The starting design is an antibody Fv set against a polymerase nucleotidyl transferase domain-containing protein from Hyphomicrobiales. Structures and outcomes alike come from computation, with each effect judged by scoring the modelled interface rather than by experiment.

Target sequence: MRRLAEKQRAQVPVEIQPLIDAIKVRLNPESIWLFGSRARGDNRPDSDWDILVALPDDAKPELLDPLVAWTIKNEIGIPATILSTTSSDLAASWNSKNTIAYDVARGGRRLDV

Starting design: VH: QVQLQESGPGLVKPSETLSLTCTVSGFSLSDYNSHWVRQAPGKGLEWLGVISSEGNKPYNTPFTSRLTISVDTSKNQFSLKLSSVTAADTAVYYCARQNGLTIDHWGQGTLVTVSS VL: EIVLTQSPDFQSVTPKEKVTITCRASQSLLKFLHWYQQKPDQSPKLLIKHISTLHSGIPSRFSGSGSGTDFTLTINSLEAEDAATYYCQQNPGAIYTFGQGTKLEIK

Numbering runs sequentially along each chain and follows no antibody scheme. Binder residues are marked heavy or light, and unmarked residues belong to the target.

The heavy chain covers a largely helical stretch of the target. Heavy N33 and heavy Q98 both hydrogen-bond to D65, while heavy L101 rests against L64 and D65. Heavy P58 lies on L67 and W70, and heavy N56 meets T71. The light chain shares this stretch, with light F32 on P66 and light A94 on W70, and also reaches a second patch. There, light S28 contacts T99 and I100 and hydrogen-bonds to the I100 backbone, light L30 leans on I100, and light K31 forms a salt bridge with D89. Each mutant is made from, and compared with, the best design so far, called the baseline.

## Heavy N56->T

The edit heavy N56->T, in CDR-H2, ranks worse than the starting design. Asparagine packs against T71, whereas threonine hydrogen-bonds to it and touches W70, and heavy V50 gains contact with L67. These apparent gains do not explain the result, although a new hydrogen bond need not repay the cost of taking its partners out of water. The baseline keeps asparagine.

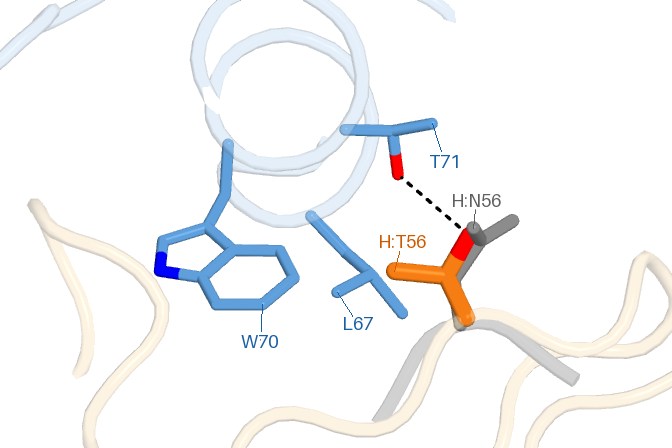
Heavy N56->T is shown with the old side chain in gray, the new one in orange, and target L67, W70 and T71 in blue. Here and below, any dashes link polar atoms that lie close in one sampled model; the discussion ignores those that don't recur across predictions.

## Heavy N33->I

With heavy N33->I, in CDR-H1, the mutant scores far below the baseline and is dropped. Asparagine hydrogen-bonds to D65, but the isoleucine mutant cannot be placed reliably on the target. Isoleucine has no side-chain donor, so it probably leaves the target's carboxylate short of a partner.

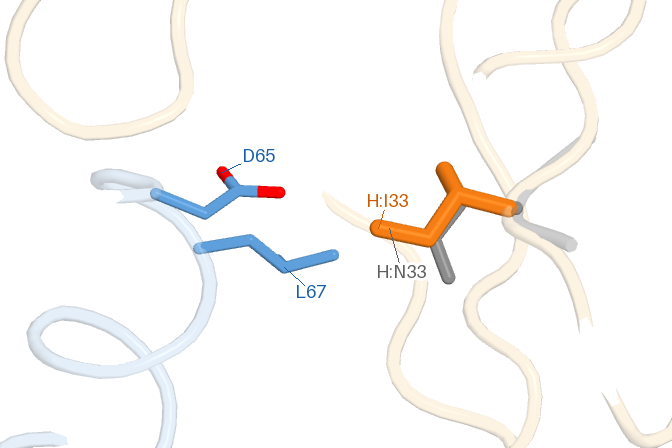
Heavy N33->I is shown beside target D65 and L67.

## Heavy S52->H

Heavy S52->H, in CDR-H2, is expected to make a far weaker binder and is not kept. The serine only grazes L67, and with histidine the prediction gives no dependable binding arrangement. A plausible reading is that an imidazole ring does not fit here: a residue can make little contact and still need to be small.

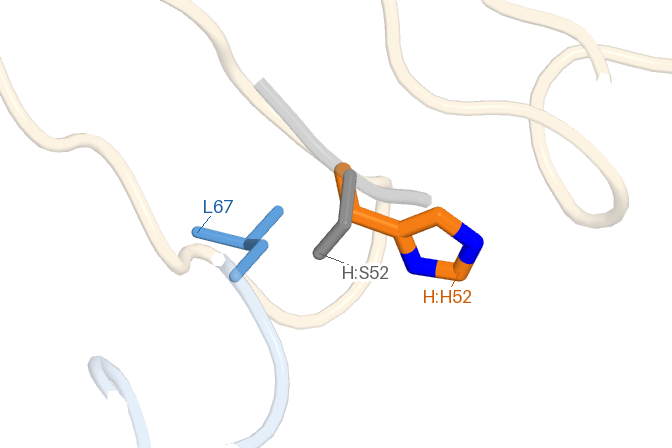
Heavy S52->H appears next to target L67.

## Heavy P58->L

The mutant carrying heavy P58->L, also in CDR-H2, ranks far lower, so proline stays. Its ring sits against L67 and W70, while the leucine mutant has no well-defined position on the target. Hydrophobicity alone is apparently not enough, and the site may depend on proline's compact shape or its restraint of the backbone.

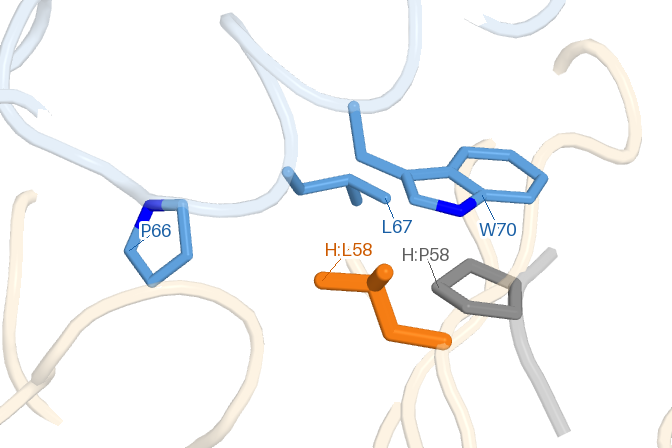
Heavy P58->L is drawn with target P66, L67 and W70.

## Heavy K57->S

At the adjacent position, heavy K57->S ranks higher and becomes the new baseline. Lysine and serine both merely brush W70, and elsewhere light K31 loses its packing against D89. Neither observation accounts for the gain. Removing a long, charged side chain may help the loop settle, but that remains conjecture.

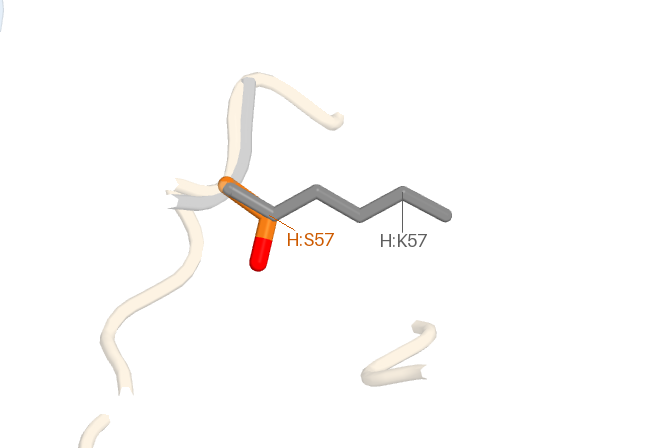
Heavy K57->S is shown alone, with no target residue near enough to be drawn.

## Light F32->I

Light F32->I, in CDR-L1, ranks about level with the baseline and is not adopted. Phenylalanine rests on P66, whereas isoleucine finds no lasting target contact. Light S28 and light L30 also lose their hold on I100, including the backbone hydrogen bond, while light L29 comes into contact with it. The loop seems able to trade one set of contacts for another at little net cost.

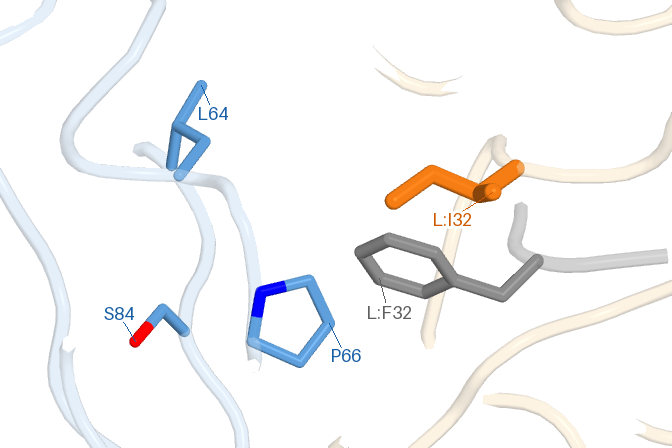
Light F32->I is seen with target L64, P66 and S84.

## Heavy N33->D

Heavy N33->D ranks far worse, and asparagine is retained. In place of the complex with a hydrogen bond to D65, the mutant yields no trustworthy placement. Aspartate is nearly the same size as asparagine, but it lacks the amide donor and would face D65 with a like charge. Together with the isoleucine mutant, this suggests that the position needs to donate a hydrogen bond.

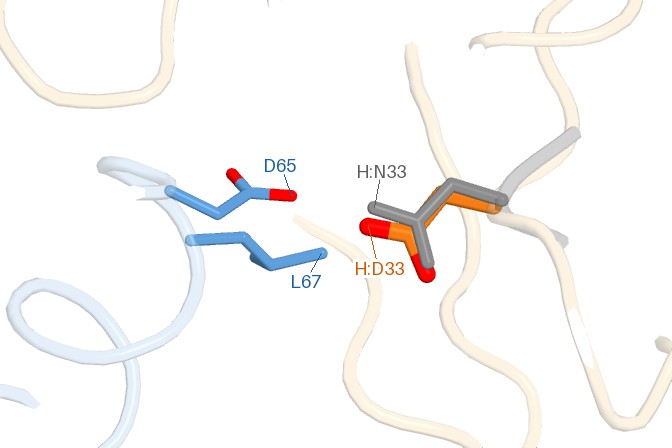
Heavy N33->D is laid onto the earlier design's pose, beside target D65 and L67.

## Light A94->G

In CDR-L3, light A94->G scores far below the baseline and is discarded. Alanine packs against W70, but glycine only skims P66, L67 and W70, and light F32 loses contact with P66. The missing methyl group probably leaves a gap beside the tryptophan, and glycine's flexibility may loosen the loop as well.

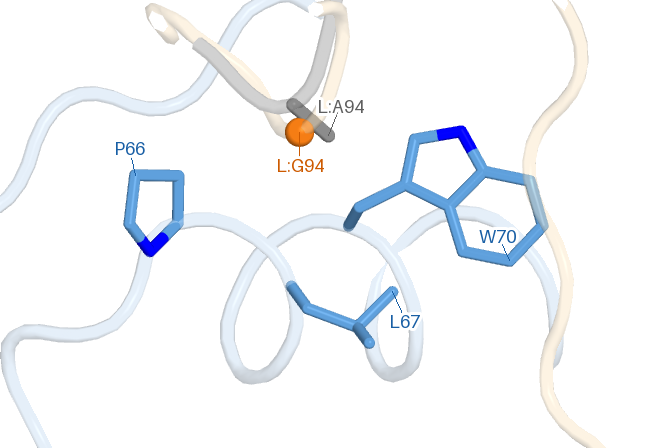
Light A94->G is shown near target P66, L67 and W70.

## Heavy P58->D

The heavy P58->D mutant is expected to be a much weaker binder, leaving the baseline unchanged. Proline's contacts with L67 and W70 give way to a complex too uncertain to interpret. Aspartate removes the ring and would bring a charge against two largely nonpolar side chains, and either change could be costly.

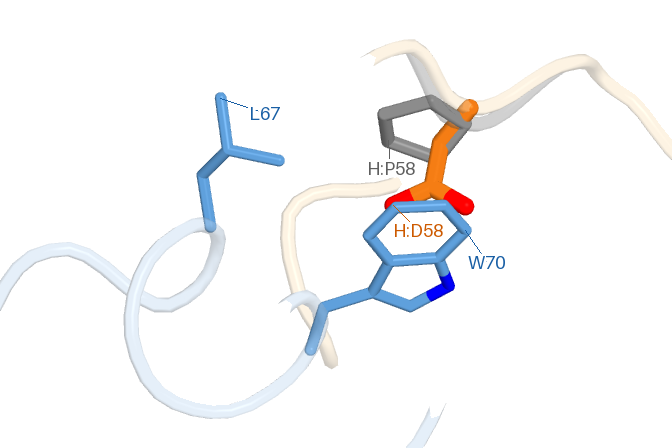
Heavy P58->D is superimposed on the earlier design's pose, with target L67 and W70.

## Light P92->V

Light P92->V, in CDR-L3, scores above the baseline and is carried forward alongside heavy S57. Proline makes only glancing contact with P66, I82 and L83, and valine does the same with P66 and L83. Elsewhere, heavy L101 gains packing against L64 and light K31 regains it against D89, while light F32 loses P66. The benefit may therefore be indirect, with release of the proline constraint letting the Fv sit a little differently.

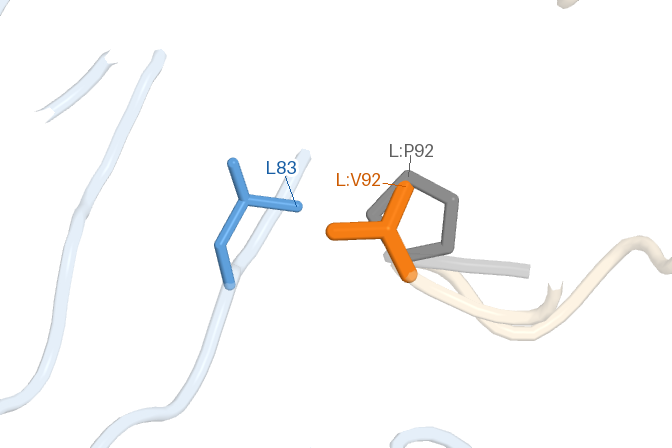
Light P92->V is drawn beside target L83.

## Light V92->L

Lengthening the same side chain with light V92->L leaves the ranking about the same, and valine stays. Where valine hardly reaches P66 and L83, leucine packs against L83 and I100, and light F32 returns to P66. The position evidently has room for either aliphatic residue, but the added contacts bring no clear advantage.

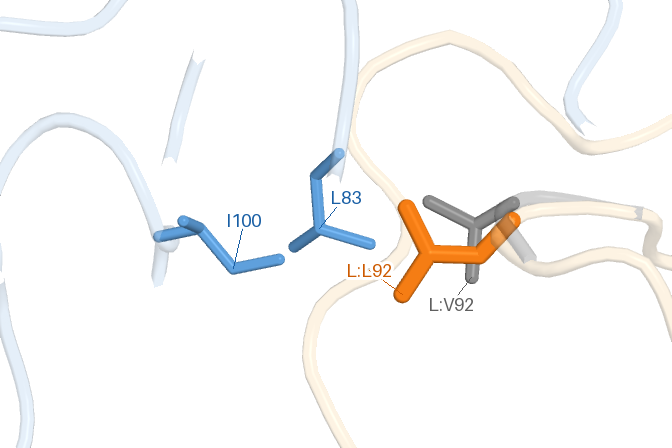
Light V92->L appears with target L83 and I100.

## Heavy P58->N

Heavy P58->N ranks far lower than the baseline and is set aside. Asparagine keeps proline's contact with W70 but loses L67. New contacts from light F32 to P66 and from light A94 to L67 do not make up the difference. Since nonpolar, charged and neutral polar replacements all fare badly, the likeliest requirement is proline's own geometry.

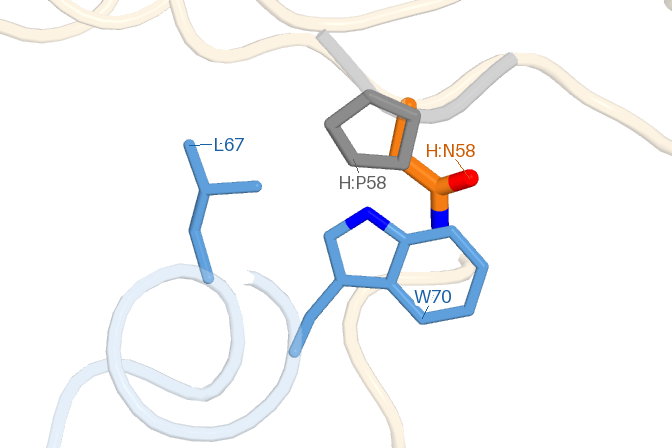
Heavy P58->N is shown against target L67 and W70.

## Light K31->L

With light K31->L, in CDR-L1, the design is expected to be a weaker binder, so lysine remains. Both side chains lie against D89, but only lysine forms a salt bridge with it. Because the packing survives, the loss points to the charge pairing as the useful part of this contact.

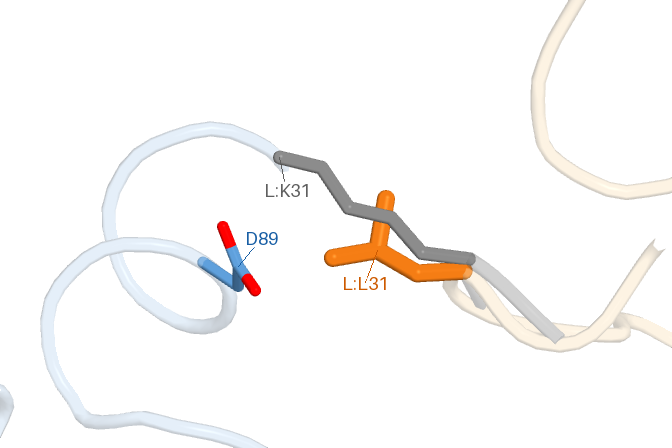
Light K31->L is seen next to target D89.

## Heavy L101->F

The CDR-H3 edit heavy L101->F scores below the baseline and is not taken up. Phenylalanine touches L64 and D65 just as leucine does, so the contact partners offer no explanation. A flat, rigid ring may simply fit this surface less well than a smaller, branched side chain.

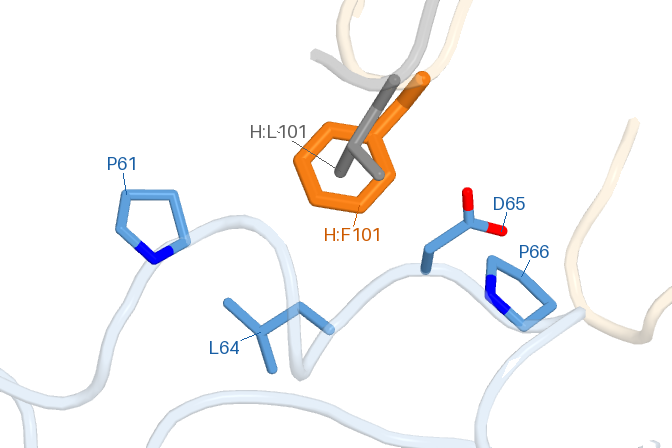
Heavy L101->F is drawn with target P61, L64, D65 and P66.

## Light S28->D

Light S28->D, in CDR-L1, ranks better and joins the baseline. Like serine, aspartate lies against T99 and I100 and hydrogen-bonds to the I100 backbone, so the gain is not apparent from the contacts. However, I100 begins a helical segment, where backbone NH groups are often exposed, and a carboxylate may be a better partner for such a site than a hydroxyl.

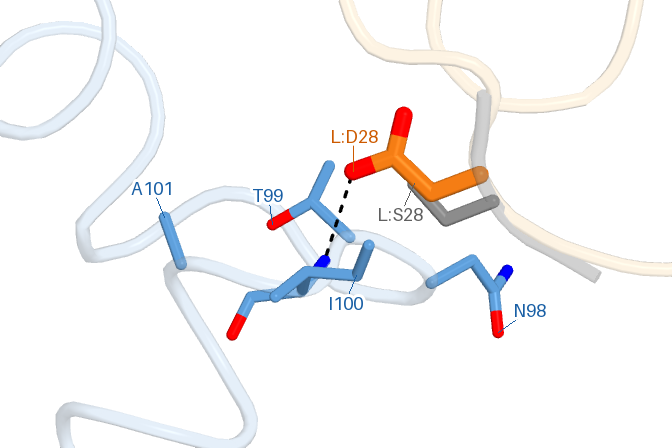
Light S28->D is shown with target N98, T99, I100 and A101.

## Light L30->M

In the same loop, light L30->M scores on a par with the baseline, which keeps its leucine. Both residues rest against I100. They are similar in size and both nonpolar, which is presumably why methionine can stand in despite being unbranched and more flexible.

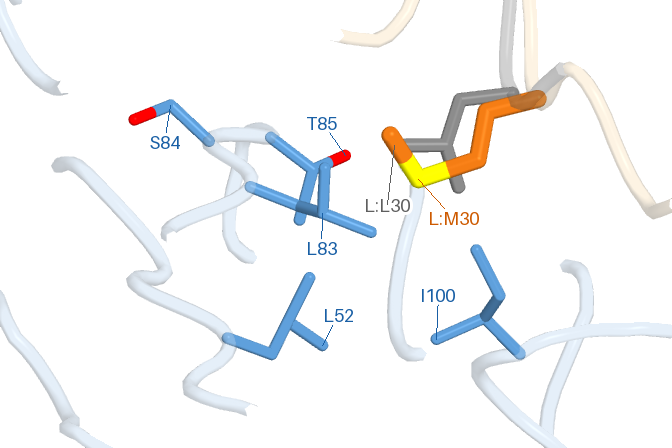
Light L30->M appears among target L52, L83, S84, T85 and I100.

## Light D28->M

The light D28->M mutant ranks lower and is not retained. Methionine keeps the contacts with T99 and I100 and adds N98, but the hydrogen bond to the I100 backbone disappears. Heavy L101 also loses its packing against L64, as does light K31 against D89. Broader contact seems a poor substitute for a well-placed polar group.

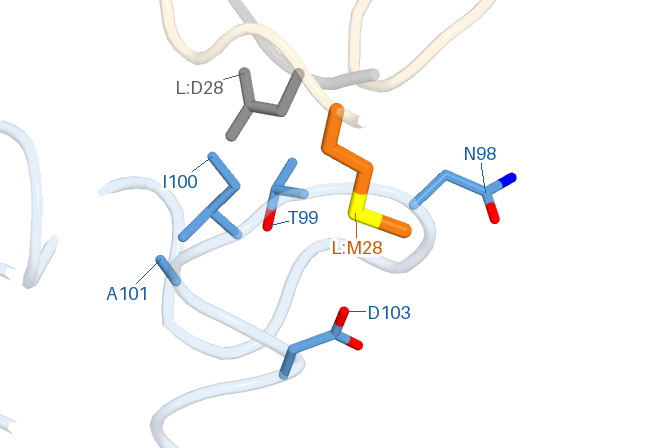
Light D28->M is drawn beside target N98, T99, I100, A101 and D103.

## Light D28->R

Light D28->R is expected to give a weaker binder, and aspartate stays. Arginine extends the contact from T99 and I100 to N98 and D103, with a hydrogen bond to N98 and a salt bridge to D103. Light L30 also reaches L52, and light T69 hydrogen-bonds to N98. As with methionine, however, the bond to the I100 backbone is gone. That loss, perhaps with the cost of ordering a long side chain, appears to outweigh the additions.

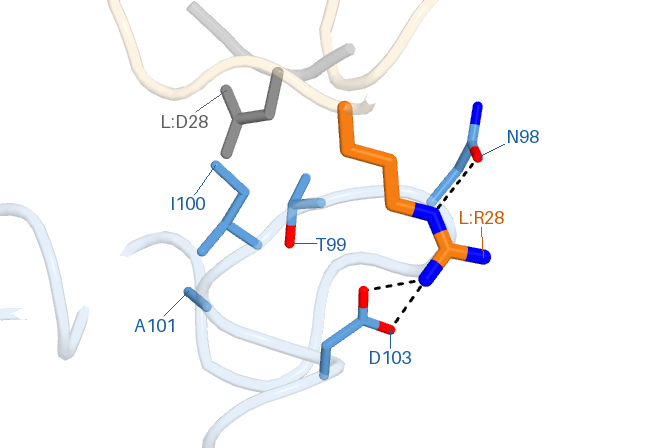
Light D28->R is shown with target N98, T99, I100, A101 and D103.

## The final design and the target's preferences

The best design combines heavy K57->S, light P92->V and light S28->D. It ranks far higher than the starting design, and its interface is predicted with confidence.

Final design: VH: QVQLQESGPGLVKPSETLSLTCTVSGFSLSDYNSHWVRQAPGKGLEWLGVISSEGNSPYNTPFTSRLTISVDTSKNQFSLKLSSVTAADTAVYYCARQNGLTIDHWGQGTLVTVSS VL: EIVLTQSPDFQSVTPKEKVTITCRASQDLLKFLHWYQQKPDQSPKLLIKHISTLHSGIPSRFSGSGSGTDFTLTINSLEAEDAATYYCQQNVGAIYTFGQGTKLEIK

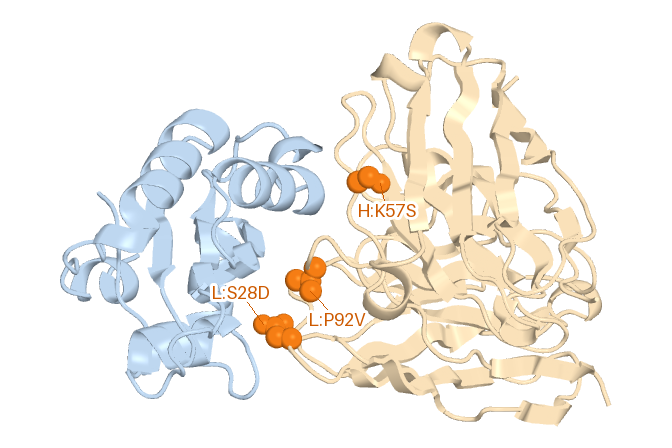
The whole final complex is shown with the target in pale blue, the binder in pale orange, and the side chains that differ from the start as orange spheres.

The predictions favor a binder that gives D65 hydrogen-bond donors and fits compact nonpolar groups against L67 and W70. The most sensitive contacts tested are the amide of heavy N33, the ring of heavy P58 and the methyl group of light A94. Nearby, a small serine is strongly preferred to histidine at heavy 52, and leucine is preferred to phenylalanine at heavy 101 and asparagine to threonine at heavy 56. Heavy Q98 on D65 and heavy V50 on L67 also belong to the final interface, though no edit tests them.

At the second patch, the predictions favor a short hydrogen-bond acceptor at light 28 for the I100 backbone, with aspartate the best of those tried, and a positive charge at light 31 opposite D89. There is more latitude at light 30 (leucine or methionine), light 32 (phenylalanine or isoleucine) and light 92 (valine or leucine, in preference to proline). Serine is favored over lysine at heavy 57, despite making little contact.

The changes they disfavor are placing a hydrophobic or acidic residue at heavy 33, replacing the proline at heavy 58, removing the methyl group beside W70, giving up the salt bridge to D89, and exchanging the backbone hydrogen bond at light 28 for a longer side chain, even one that touches more of the target.